The target is an FHA domain containing protein from Chthoniobacter.

Target sequence: MKILTIGRKGTDIVLEDAEKQISRLHAELTITDNGRYYLVDCGSSNGTAIKRNGAWKPVKQEYVSGDDEVRFGGYFSIQVSDLLRKAQEPVTRYS

Starting nanobody, numbered sequentially along the chain: QVQLQESGGGLVQPGGSLRLSCAASGRLFSNYRASWFRQAPGKEREFVAVAWFKLGVLFYADSVQGRFTVSRDDAKNTVYLQMNSLKPEDTAVYYCAIKEFGPDADGYEYWGQGTQVTVSS

This is the structural model for those sequences.
Amino acid sequence: MKILTIGRKGTDIVLEDAEKQISRLHAELTITDNGRYYLVDCGSSNGTAIKRNGAWKPVKQEYVSGDDEVRFGGYFSIQVSDLLRKAQEPVTRYS
Amino acid sequence: QVQLQESGGGLVQPGGSLRLSCAASGRLFSNYRASWFRQAPGKEREFVAVAWFKLGVLFYADSVQGRFTVSRDDAKNTVYLQMNSLKPEDTAVYYCAIKEFGPDADGYEYWGQGTQVTVSS
Repeated sequence: MKILTIGRKGTDIVLEDAEKQISRLHAELTITDNGRYYLVDCGSSNGTAIKRNGAWKPVKQEYVSGDDEVRFGGYFSIQVSDLLRKAQEPVTRYS
Repeated sequence: QVQLQESGGGLVQPGGSLRLSCAASGRLFSNYRASWFRQAPGKEREFVAVAWFKLGVLFYADSVQGRFTVSRDDAKNTVYLQMNSLKPEDTAVYYCAIKEFGPDADGYEYWGQGTQVTVSS
């Protein structure tokens, strides 16, 4: 079981926050022992949503799949598989 | 700043029960995630359980599901792990970890020092 933090700064996954809509610690994504993904909104200022039936549904917590689209704040959206890929990128910078 | 100390470990027979405590030295955050981990000799540390108490969301490792329960007592600044139907494979050092949850959280995860649980006849 692995928990990935999501936010605009200082999290495991750092999101581009051009519209100033993403909280510092916005959400957490849990990878369970059986390989499912569970998304939890951390009490963010502008909310978290998941795309269902072509519409954005606000969520506090929900199981998601790799092909689900999720939104942090009002503007930043990403597929869960791409979110997981961001977590695997090296954080060490070459000078 | 929060310091955590686990207690309640010990030697117990298979099928027995223990309750671990994770006591905080200061006031806990109003919104936090609490996790329990364990590490057996020669093995990697693994998740046992996690709770987002304010949201009422709890996850358990498959190996402990239905046997272990996470709870808390806010008045005592303490998180608990109730372990029932203990098996020899539950033998490990158990750790608690607490992280503040919310938009202004600093992202720091606080860890205890661990408590030994030994399940043997």

Every structure and binding effect described here is a computational prediction, not a measurement.

The first mutant combines L55F and F59W, and the target is predicted to find it a looser partner. In the binder's CDR2, L55 only grazes the target, whereas F59 lies against target M1, T30, T32, Y38 and Y63. Tryptophan may be too large for that site, but the mutant cannot be placed reliably, and either replacement could be responsible.

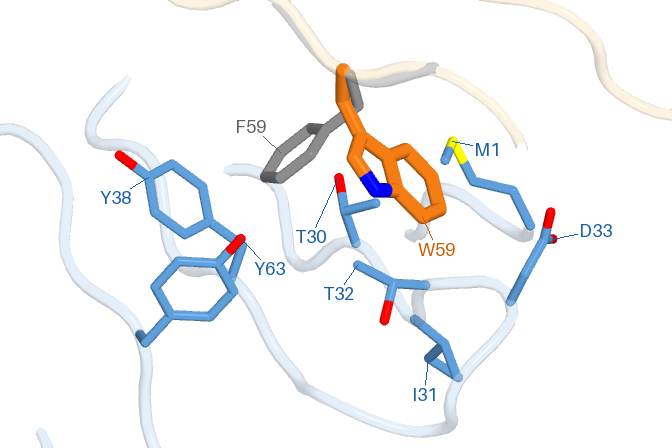
F59W overlaid on the earlier pose near target M1, T32 and Y38, with the old side chain gray, the new one orange and target residues blue. These views use one predicted model apiece and draw its polar contacts as dashes; the description keeps to bonds found in a majority of the models.

The E100I and G102K changes, both in CDR3, hurt predicted binding. Binder E100 only brushes target L25, while G102 makes a backbone-to-backbone hydrogen bond with target C42. No dependable complex emerges, but glycine allows backbone shapes that other residues resist, so lysine may disturb that bond.

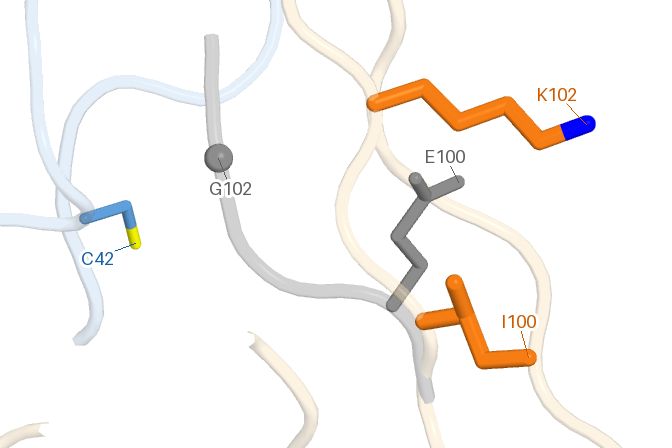
G102K and E100I overlaid on the earlier pose, with target C42.

I'd call F101Y about neutral for predicted binding. The binder's phenylalanine rests on target E28, V40 and C42. Tyrosine adds a hydrogen bond to E28 but gives up the V40 contact, and the two effects may cancel. The starting nanobody remains the best design so far.

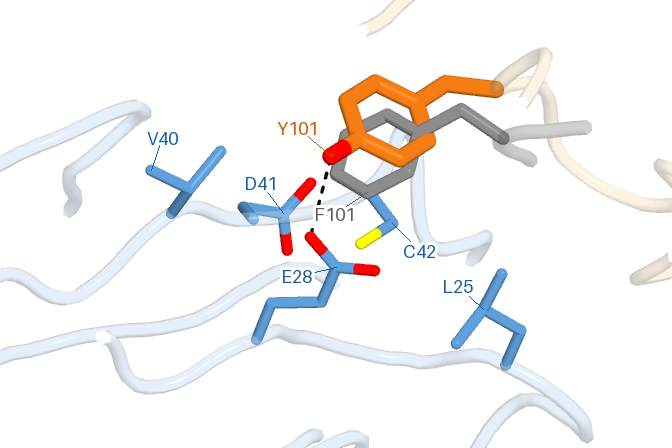
F101Y with target E28, V40 and C42.

If the binder takes on F101S and G102T, its engagement with the target is expected to be impaired. Serine removes the ring that covers target E28, V40 and C42, and threonine puts a branched side chain where the backbone meets C42. Either could matter, and the new contacts are uncertain.

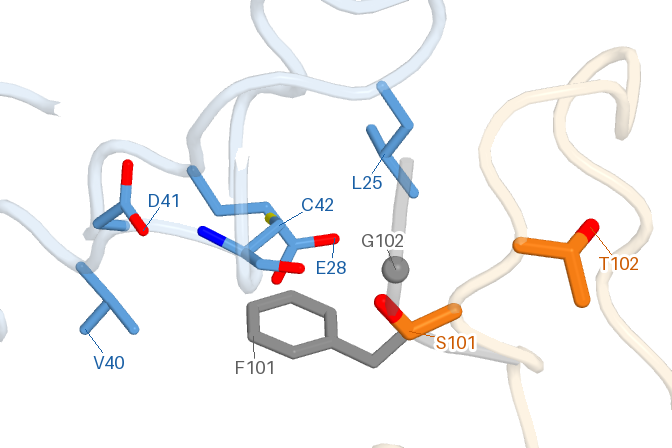
F101S and G102T overlaid on the earlier pose, with target E28, V40 and C42.

Judged against the best design so far, L55K with F59W confers diminished predicted binding, with no clear docking arrangement. Two mutants with very different residues at binder position 55 now share F59W and a loss. That casts suspicion on the tryptophan without isolating it.

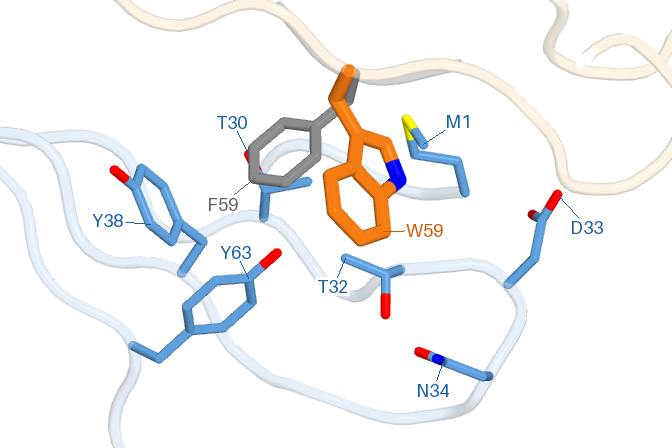
F59W overlaid on the earlier pose, with target M1, T32, Y38 and Y63.

The computed effect of G102W on binding is a reduction. Here the binder's glycine is replaced alone. The mutant's placement is unreliable, but a bulky ring plausibly keeps the loop backbone from approaching target C42.

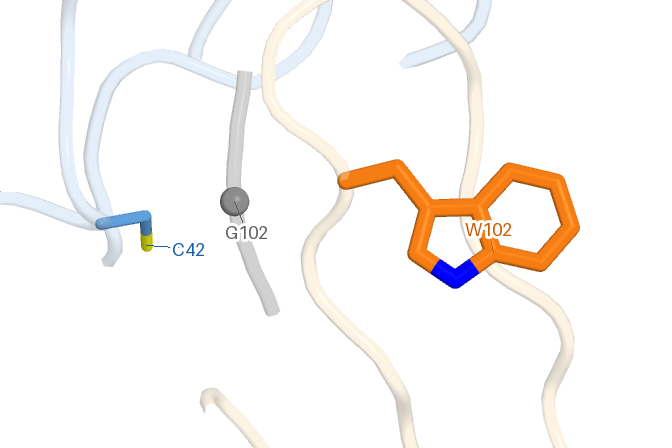
G102W with target C42.

If K99L is engineered into CDR3, the target is predicted to find the binder a far tighter partner. The lysine only skims target T5 and E28, forming no salt bridge. Leucine settles against target L25, and binder F101 now reaches L25 too. The likely lesson is that a small hydrophobic cluster suits this spot better than a poorly paired charge. K99L is carried forward.

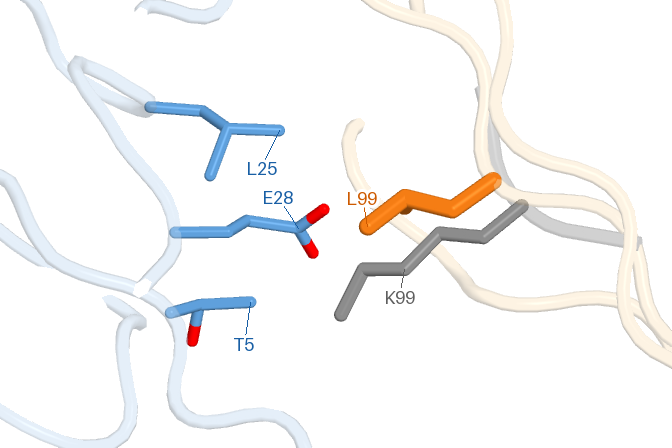
K99L with target T5, L25 and E28.

The R33W and L99V changes greatly hurt modelled binding. Binder R33, in CDR1, leans on target I3 and forms a salt bridge with target E28, which tryptophan cannot do. Valine may also be too short to reach target L25. Without a trustworthy complex or single replacements, we cannot divide the blame.

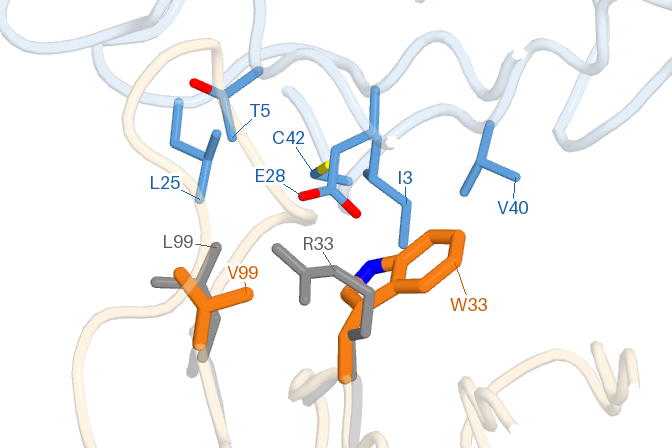
R33W and L99V overlaid on the earlier pose, with target I3, L25 and E28.

I'd call W52Y with L58A a predicted winner for binding. Binder W52 contacts target I3 and V40 and hydrogen bonds to E28. Tyrosine leaves I3, keeps V40, and bonds to both E28 and T30, as suits a hydroxyl that can donate and accept. Binder L55 and D62 gain backbone hydrogen bonds with target Q61 and D33 respectively, while binder R33 loses target I3 and binder F59 loses target Y63. Position 58 has no lasting target contact either way, though it could act indirectly. Both replacements are kept.

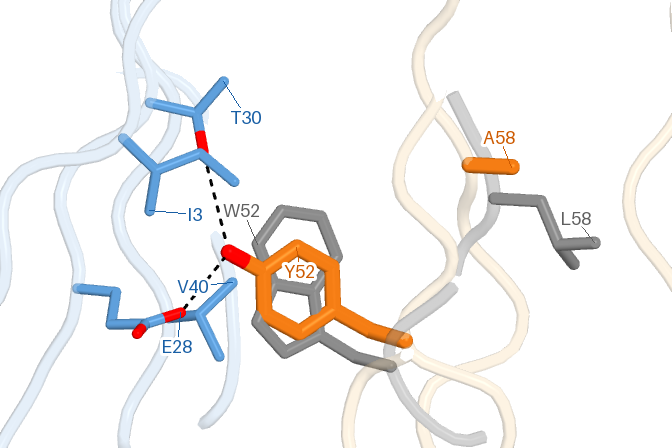
W52Y and L58A with target I3, E28, T30 and V40.

If the binder takes on Y52R and F101Y, its engagement is expected to be severely impaired. Arginine removes the ring resting on target V40 and the hydroxyl linking target E28 and T30. The new contacts cannot be read, but F101Y alone is neutral in the starting design, so Y52R is the likelier cause.

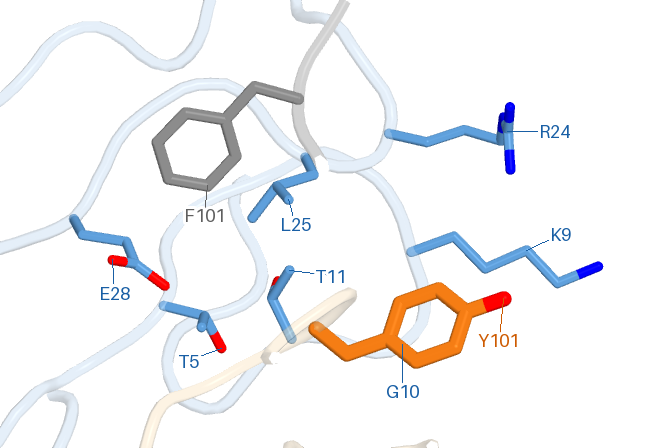
F101Y overlaid on the earlier pose, with target T5, R24, L25 and E28.

Against the best design so far, Y52W with L99K confers greatly diminished predicted binding and no reliable complex. Both replacements restore starting residues, removing the hydroxyl that reaches target T30 and the leucine against target L25. Only L58A remains, and it evidently cannot sustain the gains alone.

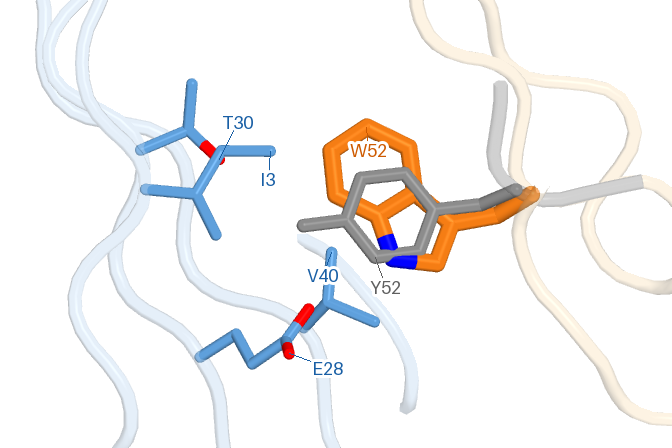
Y52W with target I3, E28, T30 and V40.

The modelled effect of F59Q with D106A on binding is a large reduction. Binder F59 spreads over target M1, T30, T32 and Y38, while binder D106 hardly meets target R24. Trading a broad ring for a flexible amide seems the greater cost, although the mutant's position on the target is unresolved.

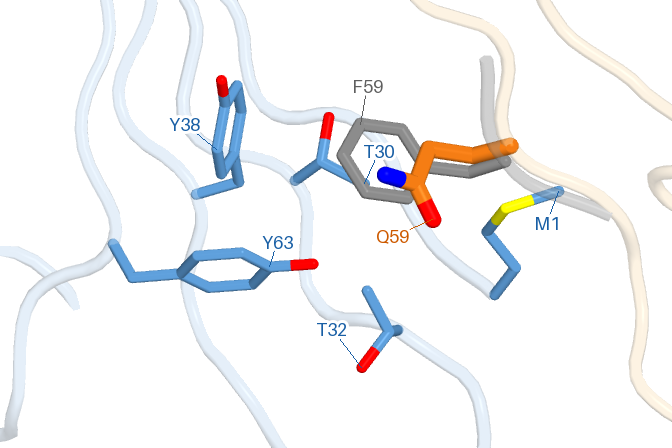
F59Q overlaid on the earlier pose, with target M1, T30, T32 and Y38.

With F29S and F101Y built in, the target is predicted to find the binder a tighter partner. Binder Y101 keeps the ring's contacts with target L25, E28 and C42, adds V40, and hydrogen bonds to E28. Binder A105 joins the cluster on L25, while binder Y52 loses its own bond to E28. Both replacements are carried forward.

Why does this differ from F101Y alone? The surroundings now include L99 and Y52, which may seat the tyrosine better. F29S may also contribute, although neither residue at that position steadily contacts the target.

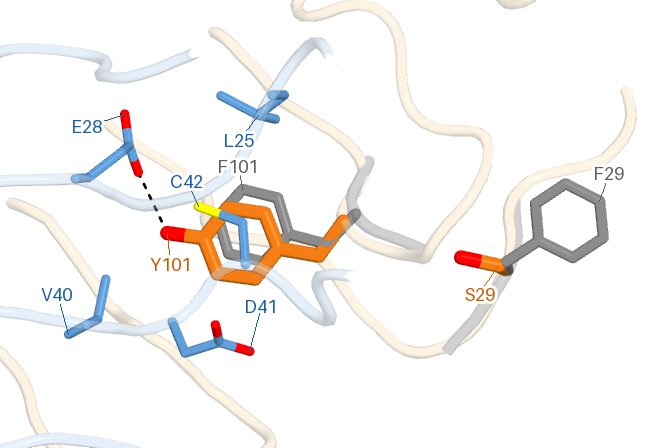
F101Y and F29S with target L25, E28, V40 and C42.

The L99N and G102L changes sharply hurt predicted binding. Neither new residue holds a target contact, so the leucine's packing against target L25 and the backbone bond to target C42 both disappear. Binder A105 also leaves L25, and binder Y52 switches from target T30 to E28. A new salt bridge between binder D106 and target R24 does not make up the difference.

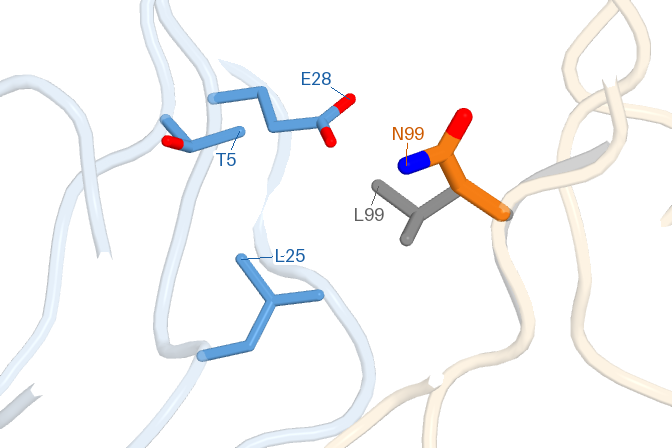
L99N with target T5, L25 and E28.

I'd call S35A with Y52K a loser for predicted binding, by a wide margin. Binder S35 scarcely reaches target I3, whereas Y52 bonds to target T30 and rests on V40. There is no dependable complex to inspect, but the result echoes the mutant containing Y52R, suggesting that a flexible cation substitutes poorly for this ring.

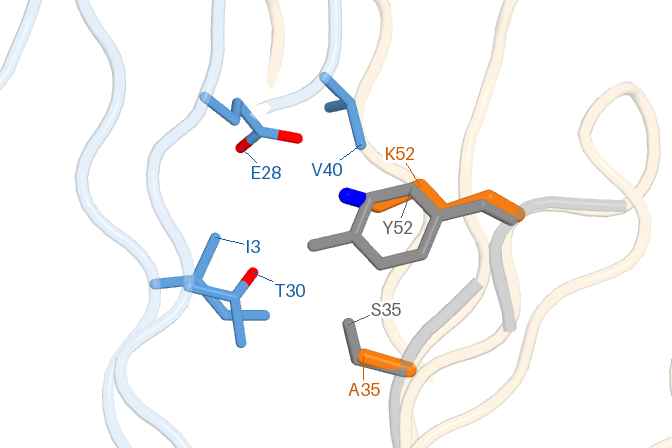
Y52K and S35A overlaid on the earlier pose, with target I3, E28, T30 and V40.

If the binder takes on L55I and G107S, its computed engagement is strongly impaired, and its placement becomes uncertain. By now binder L55 lies against target V40 and Q61, with a backbone hydrogen bond to Q61, while G107 only grazes target L25. Isoleucine's branching near the backbone could spoil that fit, or serine could reshape CDR3.

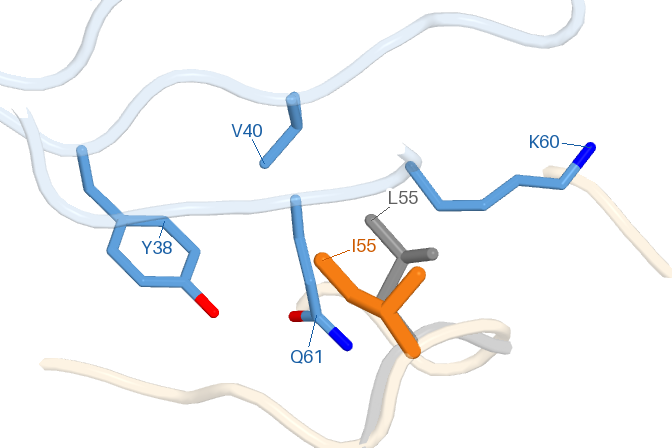
L55I overlaid on the earlier pose, with target Y38, V40 and Q61.

Judged against the best design so far, G102S confers much diminished predicted binding. Serine makes only glancing contact with target L25, C42 and G43, and the backbone bond to C42 is gone. Even a small side chain appears to be too much here.

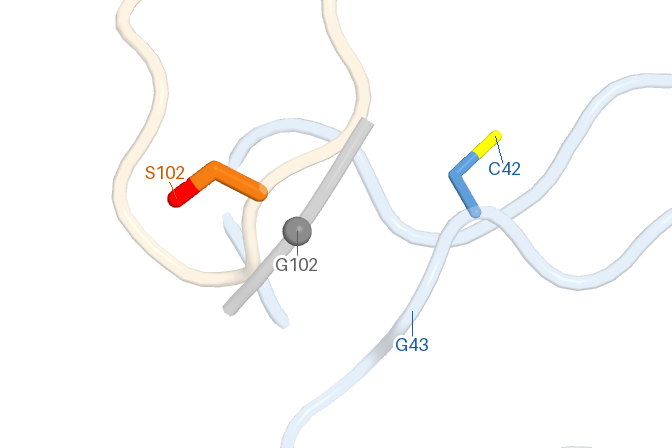
G102S with target C42 and G43.

The best design overall carries F29S, W52Y, L58A, K99L and F101Y. It is predicted to bind far better than the starting nanobody, and its interface is modelled with confidence.

Final sequence: QVQLQESGGGLVQPGGSLRLSCAASGRLSSNYRASWFRQAPGKEREFVAVAYFKLGVAFYADSVQGRFTVSRDDAKNTVYLQMNSLKPEDTAVYYCAILEYGPDADGYEYWGQGTQVTVSS

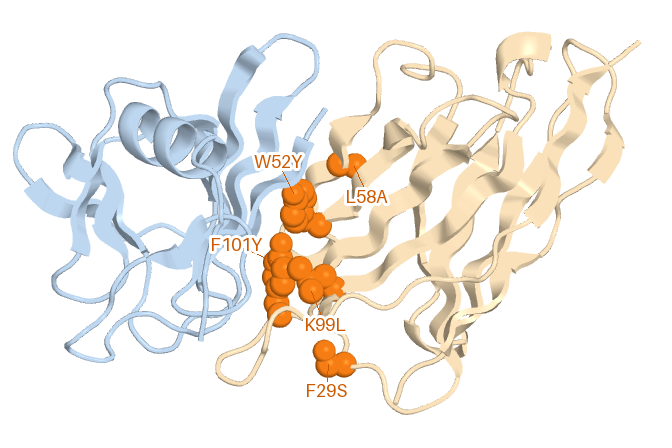
The final complex, with the target pale blue, the binder pale orange and side chains that differ from the start as orange spheres.

What does this target want from a binder? In CDR3, the predictions favor hydrophobic cover for target L25, supplied by leucine at 99, the ring at 101 and A105. They favor an aromatic residue at 101, where tyrosine can also bond to target E28, and glycine at 102 for the backbone bond to target C42.

In CDR2, the favored design has tyrosine at 52 reaching target T30 and V40, leucine at 55 against target V40 and Q61, and phenylalanine at 59 across target M1, T32, Y38 and Y63. In CDR1, arginine at 33 pairs with target E28. These preferences are less certain because they come from paired replacements. Binder F47, V50, V57 and D62 also contact the target but are untested.

The predictions argue most directly against replacing glycine at 102 or having lysine at 99. More tentatively, they discourage a positive charge at 52, tryptophan or glutamine at 59, and giving up either the ring at 101 or the salt bridge at 33.